The target is a DUF5619 domain-containing protein from Desulfobulbaceae: MQDVALSIVGLDLNWDLARDLAYRLAAQDNEDPMLVSWFDVSTGKFSPSCCKCQIQDGAAWEVYGKNHGGRYRISVNDDTYVFIYT

The starting nanobody, numbered sequentially along its chain, is: QVKLEESGGGLVQAGGSLRLSCAASGSLSSFGFVGWFRQAPGKEREFVADINIRDDQTYYADSVKGRFTIYRDNYKNTVYLQMNSLKPEDTAVYYCNANSRNMREEYWGQGTQVTVSS

Here is the predicted structure of the unmutated complex.
């Protein structure tokens, strides 16, 4: 899974904007990238809401994304939002 | 409003088989992943299996690989979990779970009890 970092300055970042930008980066080599998992630091929310992963040494959303065909881990503003895309 | 209805649970002896069904009230194409979690008494809910609706890729917890098979029927808007070689440790309430395609929304069924006796 490839790490990609994006930094946005001068705009009020929210989940929808961050997701749209992450989508465009994932779409550069994939006609139809699928969002597999995400994390939002500002709310503490993530998807999918896995209560327990088989491996306890990582965040549930990150382990899920890696194990479900994630190709890109797209970090927006130093992990303020993270999106895992196919 | 999306609704998920599980069925097919019950009591079975170790080594037996069951097939769980998760019927969606709408088209499966509205989802990203559809699958199953389970929760045993005194334990946290854990991932069992799911299927990517777009490409039919399937994913399994290590504890069920080789014994459980997930698949779908688009005409019935239903996802199935075939559970073979059942063990007492598979005893749990099994919940159907679905995520919207944009992964913003998550839906849960009410659960179906599976009990495996020795």
């Amino acid at each position: 899974m490839q790490d990609v970092a994006l930094s946005i300055v001068g705009l009020d970042l929210n989940w929808d904007l961050a997701r749209d930008l992450a989508y465009r980066l994932a779409a550069q080599d994939n006609e139809d990238p699928m969002l597999v998992s995400w994390f939002d630091v500002s709310t503490g929310k993530f998807s999918p809401s896995c209560c327990k992963c088989q491996i306890q040494d990582g965040a549930a959303w990150e382990v899920y994304g890696k194990n479900h065909g994630g190709r890109y881990r797209i970090s927006v503003n130093d992990d303020t939002y993270v999106f895992i895309y196919t | 409003q999306v609704k998920l209805e599980e069925s097919g649970g019950g009591l079975v002896q170790a080594g037996g088989s069951l097939r769980l069904s998760c019927a969606a009230s709408g088209s499966l194409s509205s989802f990203g992943f559809v699958g199953w979690f389970r929760q045993a008494p005194g334990k946290e809910r854990e991932f069992v299996a799911d299927i990517n609706i777009r490409d039919d890729q399937t994913y399994y917890a290590d504890s069920v690989k080789g014994r459980f098979t997930i698949y779908r029927d688009n005409y019935k808007n239903t996802v199935y979990l075939q559970m073979n070689s059942l063990k007492p440790e598979d005893t749990a309430v099994y919940y159907c779970n679905a995520n919207s395609r944009n992964m913003r929304e998550e839906y849960w069924g009410q659960g179906t009890q599976v009990t495996v006796s020795s």

Every structure and binding outcome here is a computed prediction, with no measured affinity behind it.

The first mutant, Arg104→Leu in the binder's CDR3, ranks about level with the starting design. The arginine lies against the target's Trp15 and forms a salt bridge with Asp16. Leucine gives up the bridge, keeps Trp15 and reaches Trp38. The new hydrophobic contact may offset the lost charge pair, and the starting sequence remains our working design.

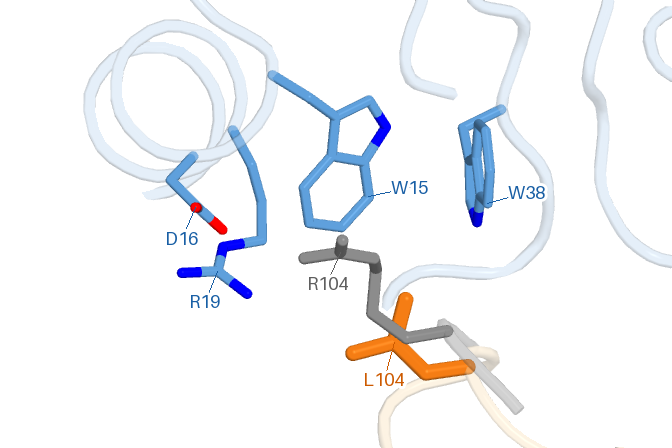
Arg104→Leu beside Trp15, Asp16, Arg19 and Trp38, with the old side chain gray, the new one orange and target residues blue. Each close-up shows one of several predicted models, with close polar atoms joined by dashes; the description keeps to bonds found in a majority of the models.

Asn52→Lys, in CDR2, leaves predicted affinity essentially unchanged. Both side chains rest against the target's Met34, and the lysine finds no partner for its positive charge. We keep the asparagine.

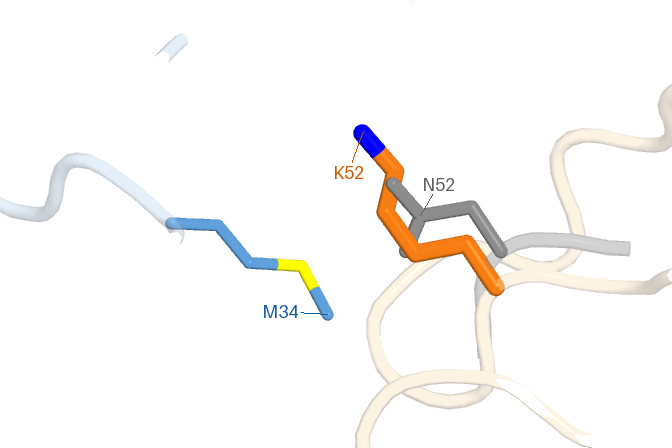
Asn52→Lys next to the target's Met34.

Further along CDR2, Gln57→Asn is predicted to improve binding. Neither the glutamine nor the shorter asparagine makes a lasting contact with the target, and elsewhere the binder's Glu44 loses touch with the target's Lys52. The contacts do not explain the gain. Asn57 enters the working design.

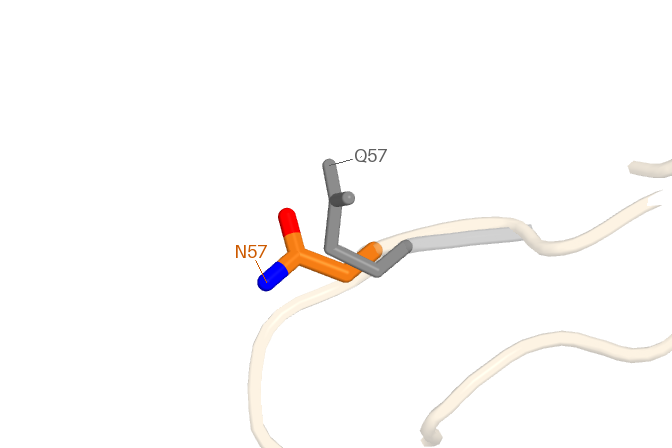
Gln57→Asn, with no target residue close enough to be drawn.

With Arg54→Lys, also in CDR2, the ranking hardly moves. Arginine forms a salt bridge with the target's Asp32, hydrogen-bonds to the backbone of Pro33 and leans on Met34. Lysine preserves the bridge and the Met34 contact, and bonds to the backbone of Asp32 instead. One long, positive side chain seems to stand in for the other, and arginine stays.

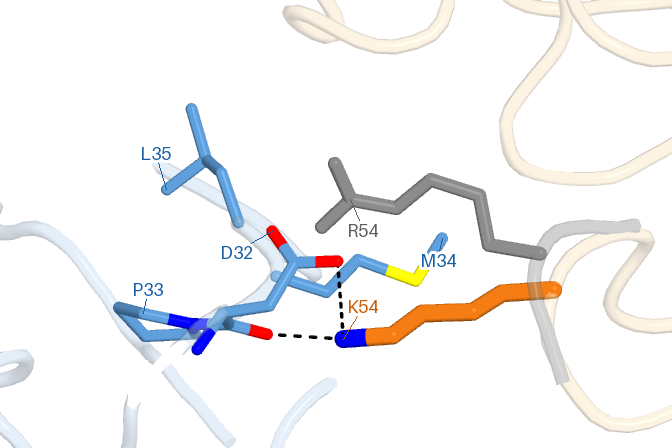
Arg54→Lys with the target's Asp32, Pro33, Met34 and Leu35.

Met103→Leu, in CDR3, makes no appreciable difference to predicted binding. Methionine lies across the target's Leu35, Val36 and Pro48, while its backbone hydrogen-bonds to Trp38 and Ser47. Leucine spreads onto Ser37, Trp38 and Ser47 too, but loses the backbone bond to Ser47. The binder's Phe33, Phe47 and Asp50 also give up contacts, so gains and losses may cancel. We retain methionine.

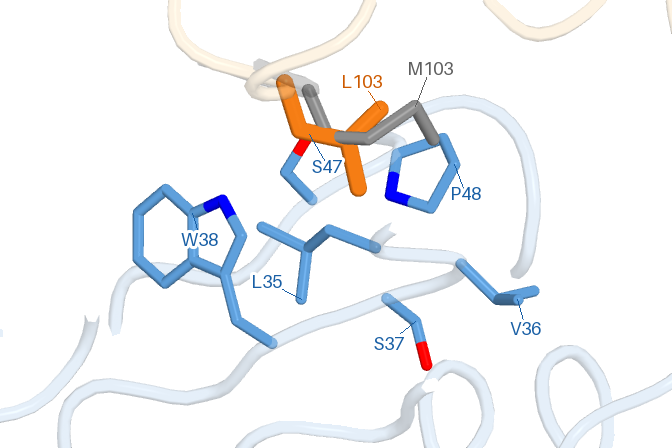
Met103→Leu among the target's Leu35, Val36, Ser37, Trp38, Ser47 and Pro48.

The CDR1 mutant Phe33→Tyr is expected to be a weaker binder. Phenylalanine sits against the target's Val36 and His68. Tyrosine keeps both, reaches Tyr64 and adds a hydrogen bond to the backbone of His68, so the contacts alone would suggest a gain. One possibility is that burying the hydroxyl costs more than its bond returns. Phenylalanine stays.

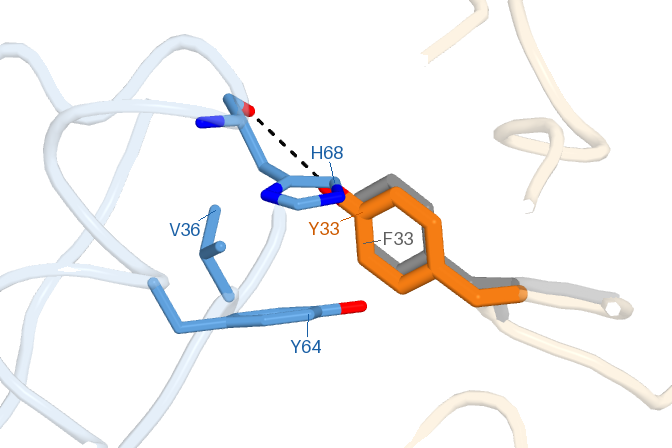
Phe33→Tyr beside the target's Val36, Tyr64 and His68.

For Asp50→Glu, in CDR2, predicted affinity is higher. Aspartate already hydrogen-bonds to the target's Tyr64 and His68. Glutamate holds those bonds and also settles against Tyr64, suggesting that its extra methylene lets the acid reach its partners with a closer fit. Elsewhere, the binder's Arg101 gains a salt bridge to the target's Asp32, while Phe47 and Met103 lose some packing. We carry Glu50 forward.

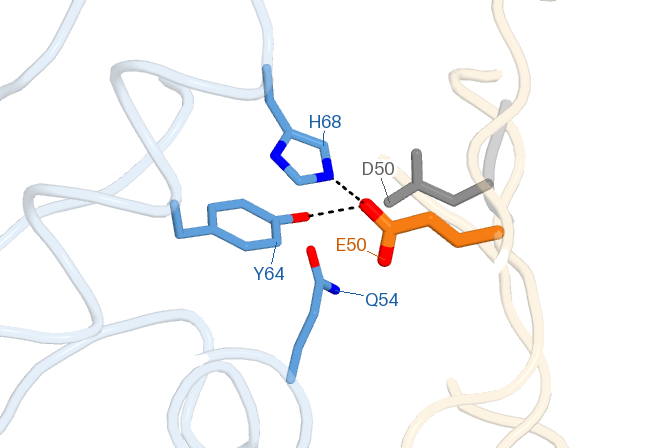
Asp50→Glu with the target's Gln54, Tyr64 and His68.

Tyr59→Asp, in the same loop, is predicted to impair binding. The tyrosine rests against the target's His68, whereas the short aspartate only grazes His68 and Gln54. We have probably removed a useful aromatic surface and left a charge with no good partner. The working design keeps its tyrosine.

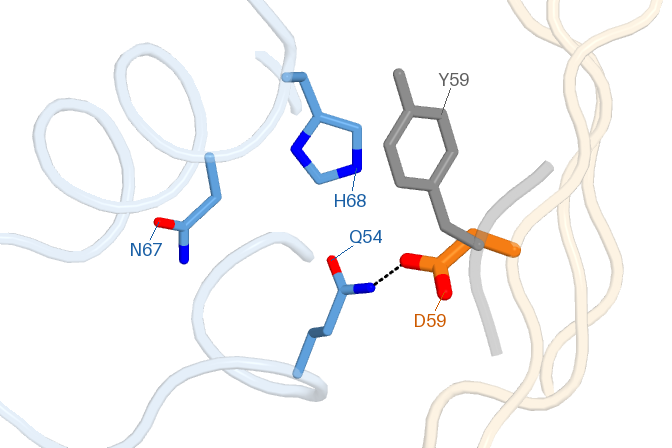
Tyr59→Asp near the target's Gln54, Asn67 and His68.

Back in CDR1, Gly32→Ser ranks much the same as the working design. Glycine only brushes the target's Met34, and so does serine, whose hydroxyl picks up no hydrogen bond across the interface. The mutation is left behind.

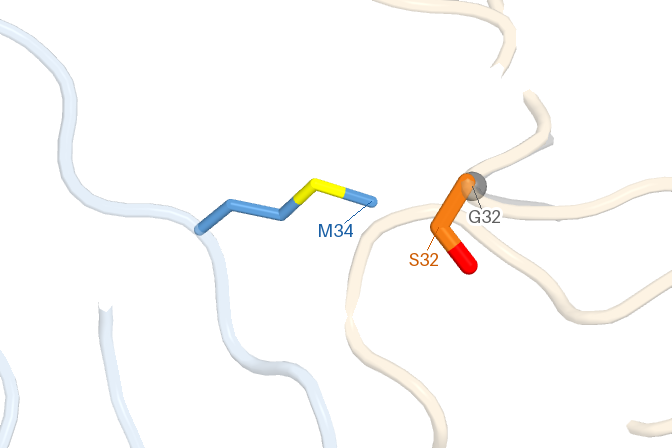
Gly32→Ser beside the target's Met34.

Arg54→Ser is expected to bind about as well as the working design. In the current model, the arginine lies against the target's Asp32 and hydrogen-bonds to its backbone. Serine loses both interactions and has only a glancing contact with Met34. Those arginine contacts apparently contribute little net benefit, though we have no gain to adopt.

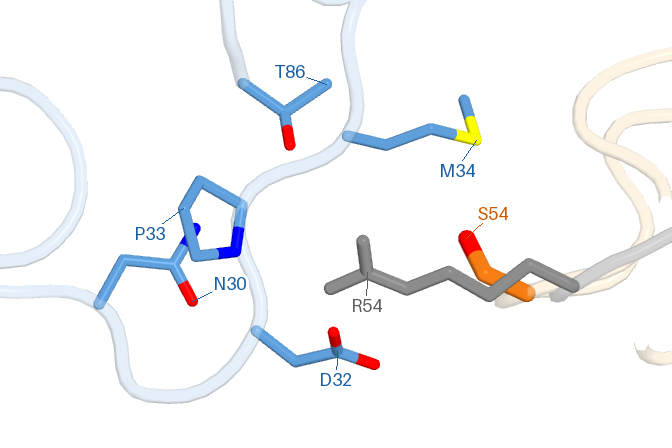
Arg54→Ser near the target's Asn30, Asp32, Pro33, Met34 and Thr86.

Predicted affinity holds steady with Gly32→Val. Although valine is hydrophobic, it skims the target's Met34 just as glycine does. Next door, the binder's Phe33 exchanges its contact with Met34 for one with Tyr64. There seems to be room for a side chain here, but valine makes little use of it, and glycine remains.

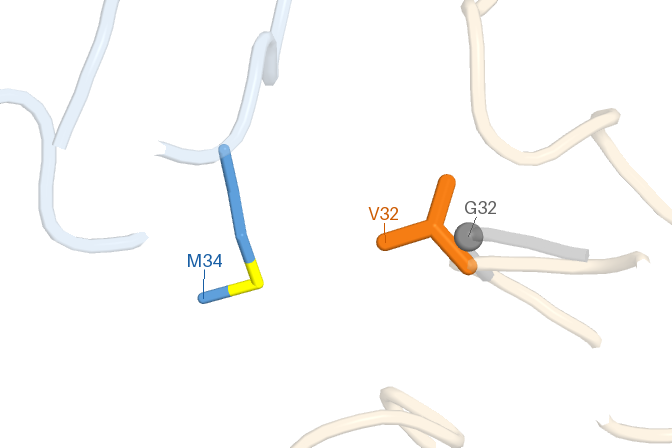
Gly32→Val beside the target's Met34.

Arg54→Gly also has a neutral effect on the ranking. The arginine's interactions with the target's Asp32 disappear, and glycine makes no persistent contact of its own. The backbone of the binder's Asn102 does gain a hydrogen bond to the target's Arg19. Together with the serine mutant, this suggests that the present design can do without a long side chain at 54. The working design is unchanged.

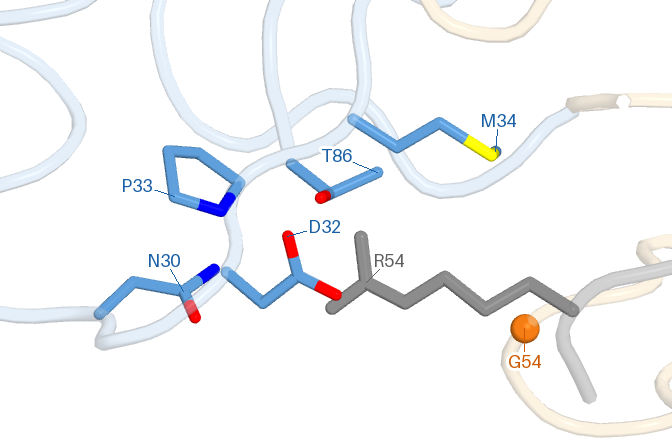
Arg54→Gly near the target's Asn30, Asp32, Pro33, Met34 and Thr86.

In CDR3, Asn99→Trp ranks lower. Asparagine sits just within reach of the target's Ser47 and Pro48, and tryptophan presses against both of them as well as Ser49. Meanwhile, the binder's framework residue Trp108 loses contact with the target's Cys50. The large ring may crowd this small, partly polar site and disturb nearby packing. We stay with asparagine.

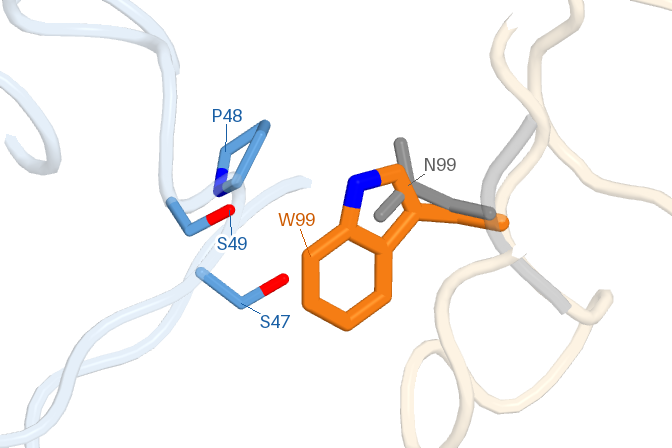
Asn99→Trp against the target's Ser47, Pro48 and Ser49.

Arg101→His, nearby in CDR3, is predicted neither to improve nor to impair binding. Arginine forms a salt bridge with the target's Asp32, while the shorter, mostly uncharged histidine has no stable contact. The bridge appears dispensable, perhaps because water competes well for both charges. Arginine is retained.

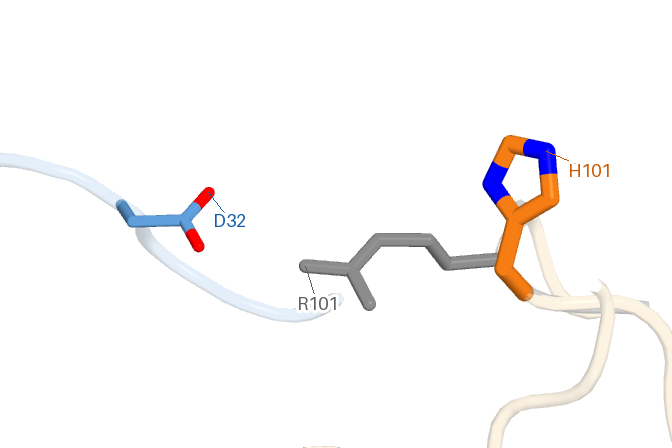
Arg101→His with the target's Asp32.

Gly32→Asn is expected to make a stronger binder. Where glycine only brushes the target's Met34, asparagine nestles against it and hydrogen-bonds to the backbone of Leu35. Serine and valine achieved neither, so the amide plausibly offers the right combination of reach and polarity. The binder's Met103 also regains contact with Val36, although Arg101 loses its salt bridge. Asn32 joins the working design.

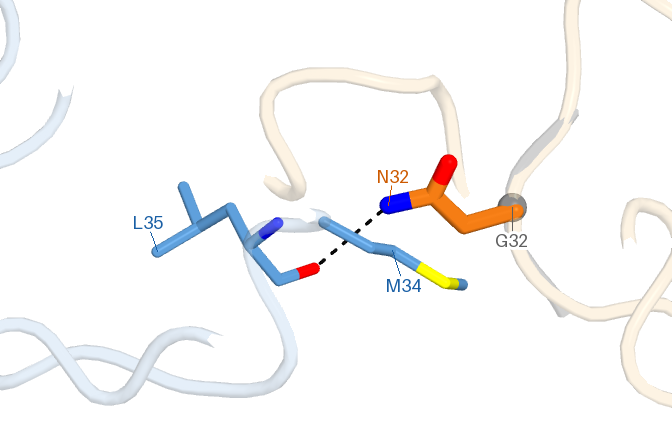
Gly32→Asn with the target's Met34 and Leu35.

Arg54→Lys, now in the presence of Glu50 and Asn32, ranks higher. Here arginine bridges to the target's Asp32 and touches Met34. Lysine leaves Met34 and concentrates on Asp32, combining the salt bridge with close packing and a hydrogen bond to its backbone. The binder's Arg101 recovers its own bridge, and Met103 extends onto the target's Ser37 and Trp38 while losing its backbone bond to Ser47.

This same mutation was neutral earlier, with similar lysine contacts, so the gain probably depends on the surrounding residues. We adopt Lys54.

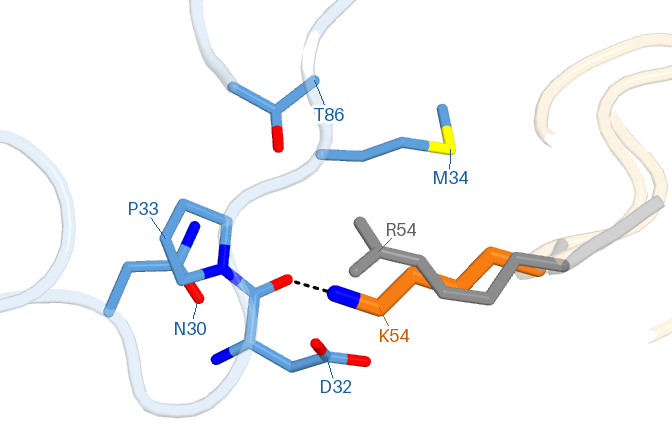
Arg54→Lys near the target's Asn30, Asp32, Pro33, Met34 and Thr86.

When Met103→Leu is made in this newer background, predicted affinity is lower. Methionine now spans the target's strand from Leu35 to Trp38 and also covers Ser47 and Pro48. Leucine keeps the strand contacts and adds a backbone bond to Ser47, but no longer lies against Ser47 or Pro48. Leucine was an even trade when methionine covered less of this surface, so the flexible, unbranched chain may simply suit the present arrangement better. Methionine stays.

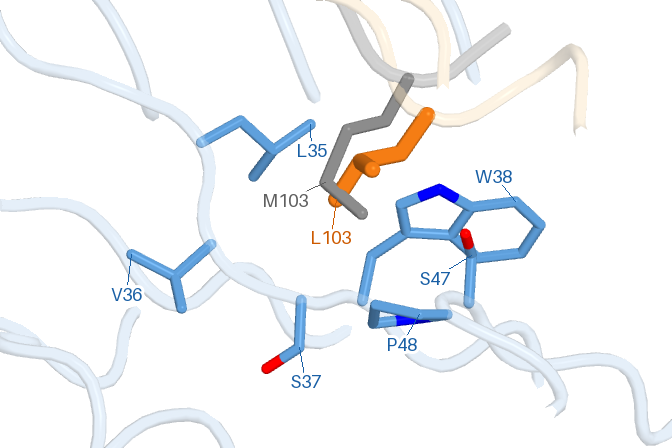
Met103→Leu among the target's Leu35, Val36, Ser37, Trp38, Ser47 and Pro48.

Asn99→Ser is predicted to impair binding. In the working design, asparagine now hydrogen-bonds to the target's Ser47. Serine loses that bond and only grazes Pro48, and the binder's Met103 gives up its packing against Ser37, Trp38 and Ser47. Since tryptophan also ranked lower, this site appears to prefer a polar side chain of intermediate size. We keep Asn99.

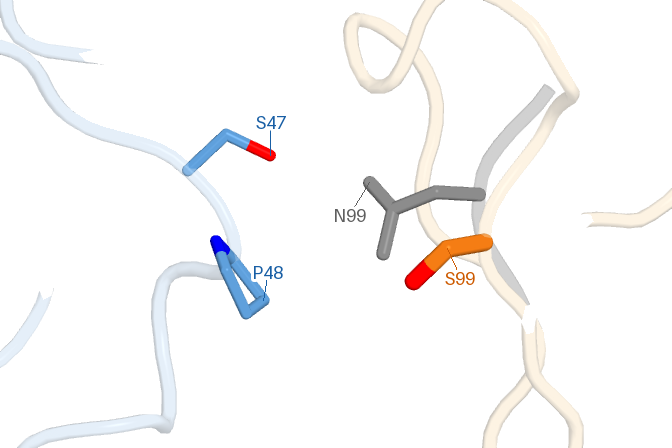
Asn99→Ser beside the target's Ser47 and Pro48.

The best design overall therefore carries Gly32→Asn, Asp50→Glu, Arg54→Lys and Gln57→Asn. It ranks far higher than the starting nanobody, and its interface is predicted with confidence. Its sequence is: QVKLEESGGGLVQAGGSLRLSCAASGSLSSFNFVGWFRQAPGKEREFVAEINIKDDNTYYADSVKGRFTIYRDNYKNTVYLQMNSLKPEDTAVYYCNANSRNMREEYWGQGTQVTVSS

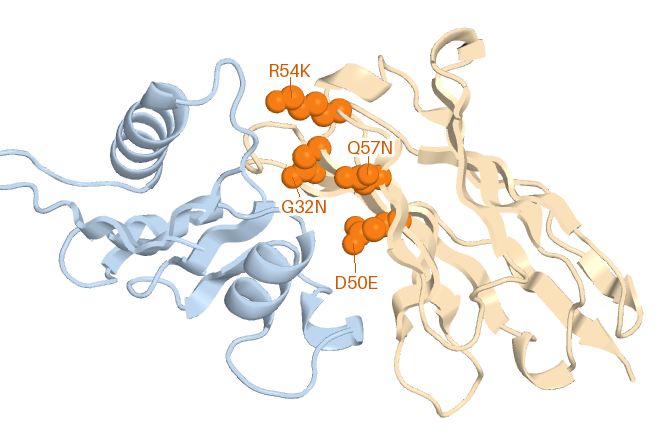
The final complex, with the target pale blue, the binder pale orange and side chains that differ from the start shown as orange spheres.

So what does this target want from a binder? At its Tyr64 and His68, the predictions favor an acid with glutamate's reach at binder position 50, accompanied by aromatic rings from Phe33 and Tyr59. Along the target's Met34 to Trp38 and the neighboring Ser47 and Pro48, they favor an amide at 32 that bonds to the backbone, a flexible hydrophobic methionine at 103, and asparagine at 99. The binder's Phe37, Arg45 and Trp108 complete the modelled interface around the target's Cys50, though none of them was varied.

Charge pairs seem more negotiable. Lysine is favored at binder position 54, facing the target's Asp32, but only in the later background, and the arginines at 54, 101 and 104 could each be replaced without predicted loss. Asparagine is favored at 57 for reasons the contacts do not reveal.

The predictions argue against tyrosine at 33, aspartate in place of the ring at 59, tryptophan or serine at 99, and leucine at 103 once the other mutations are in place. They favor side chains whose length and polarity match the site, and extra contact alone does not ensure a higher rank.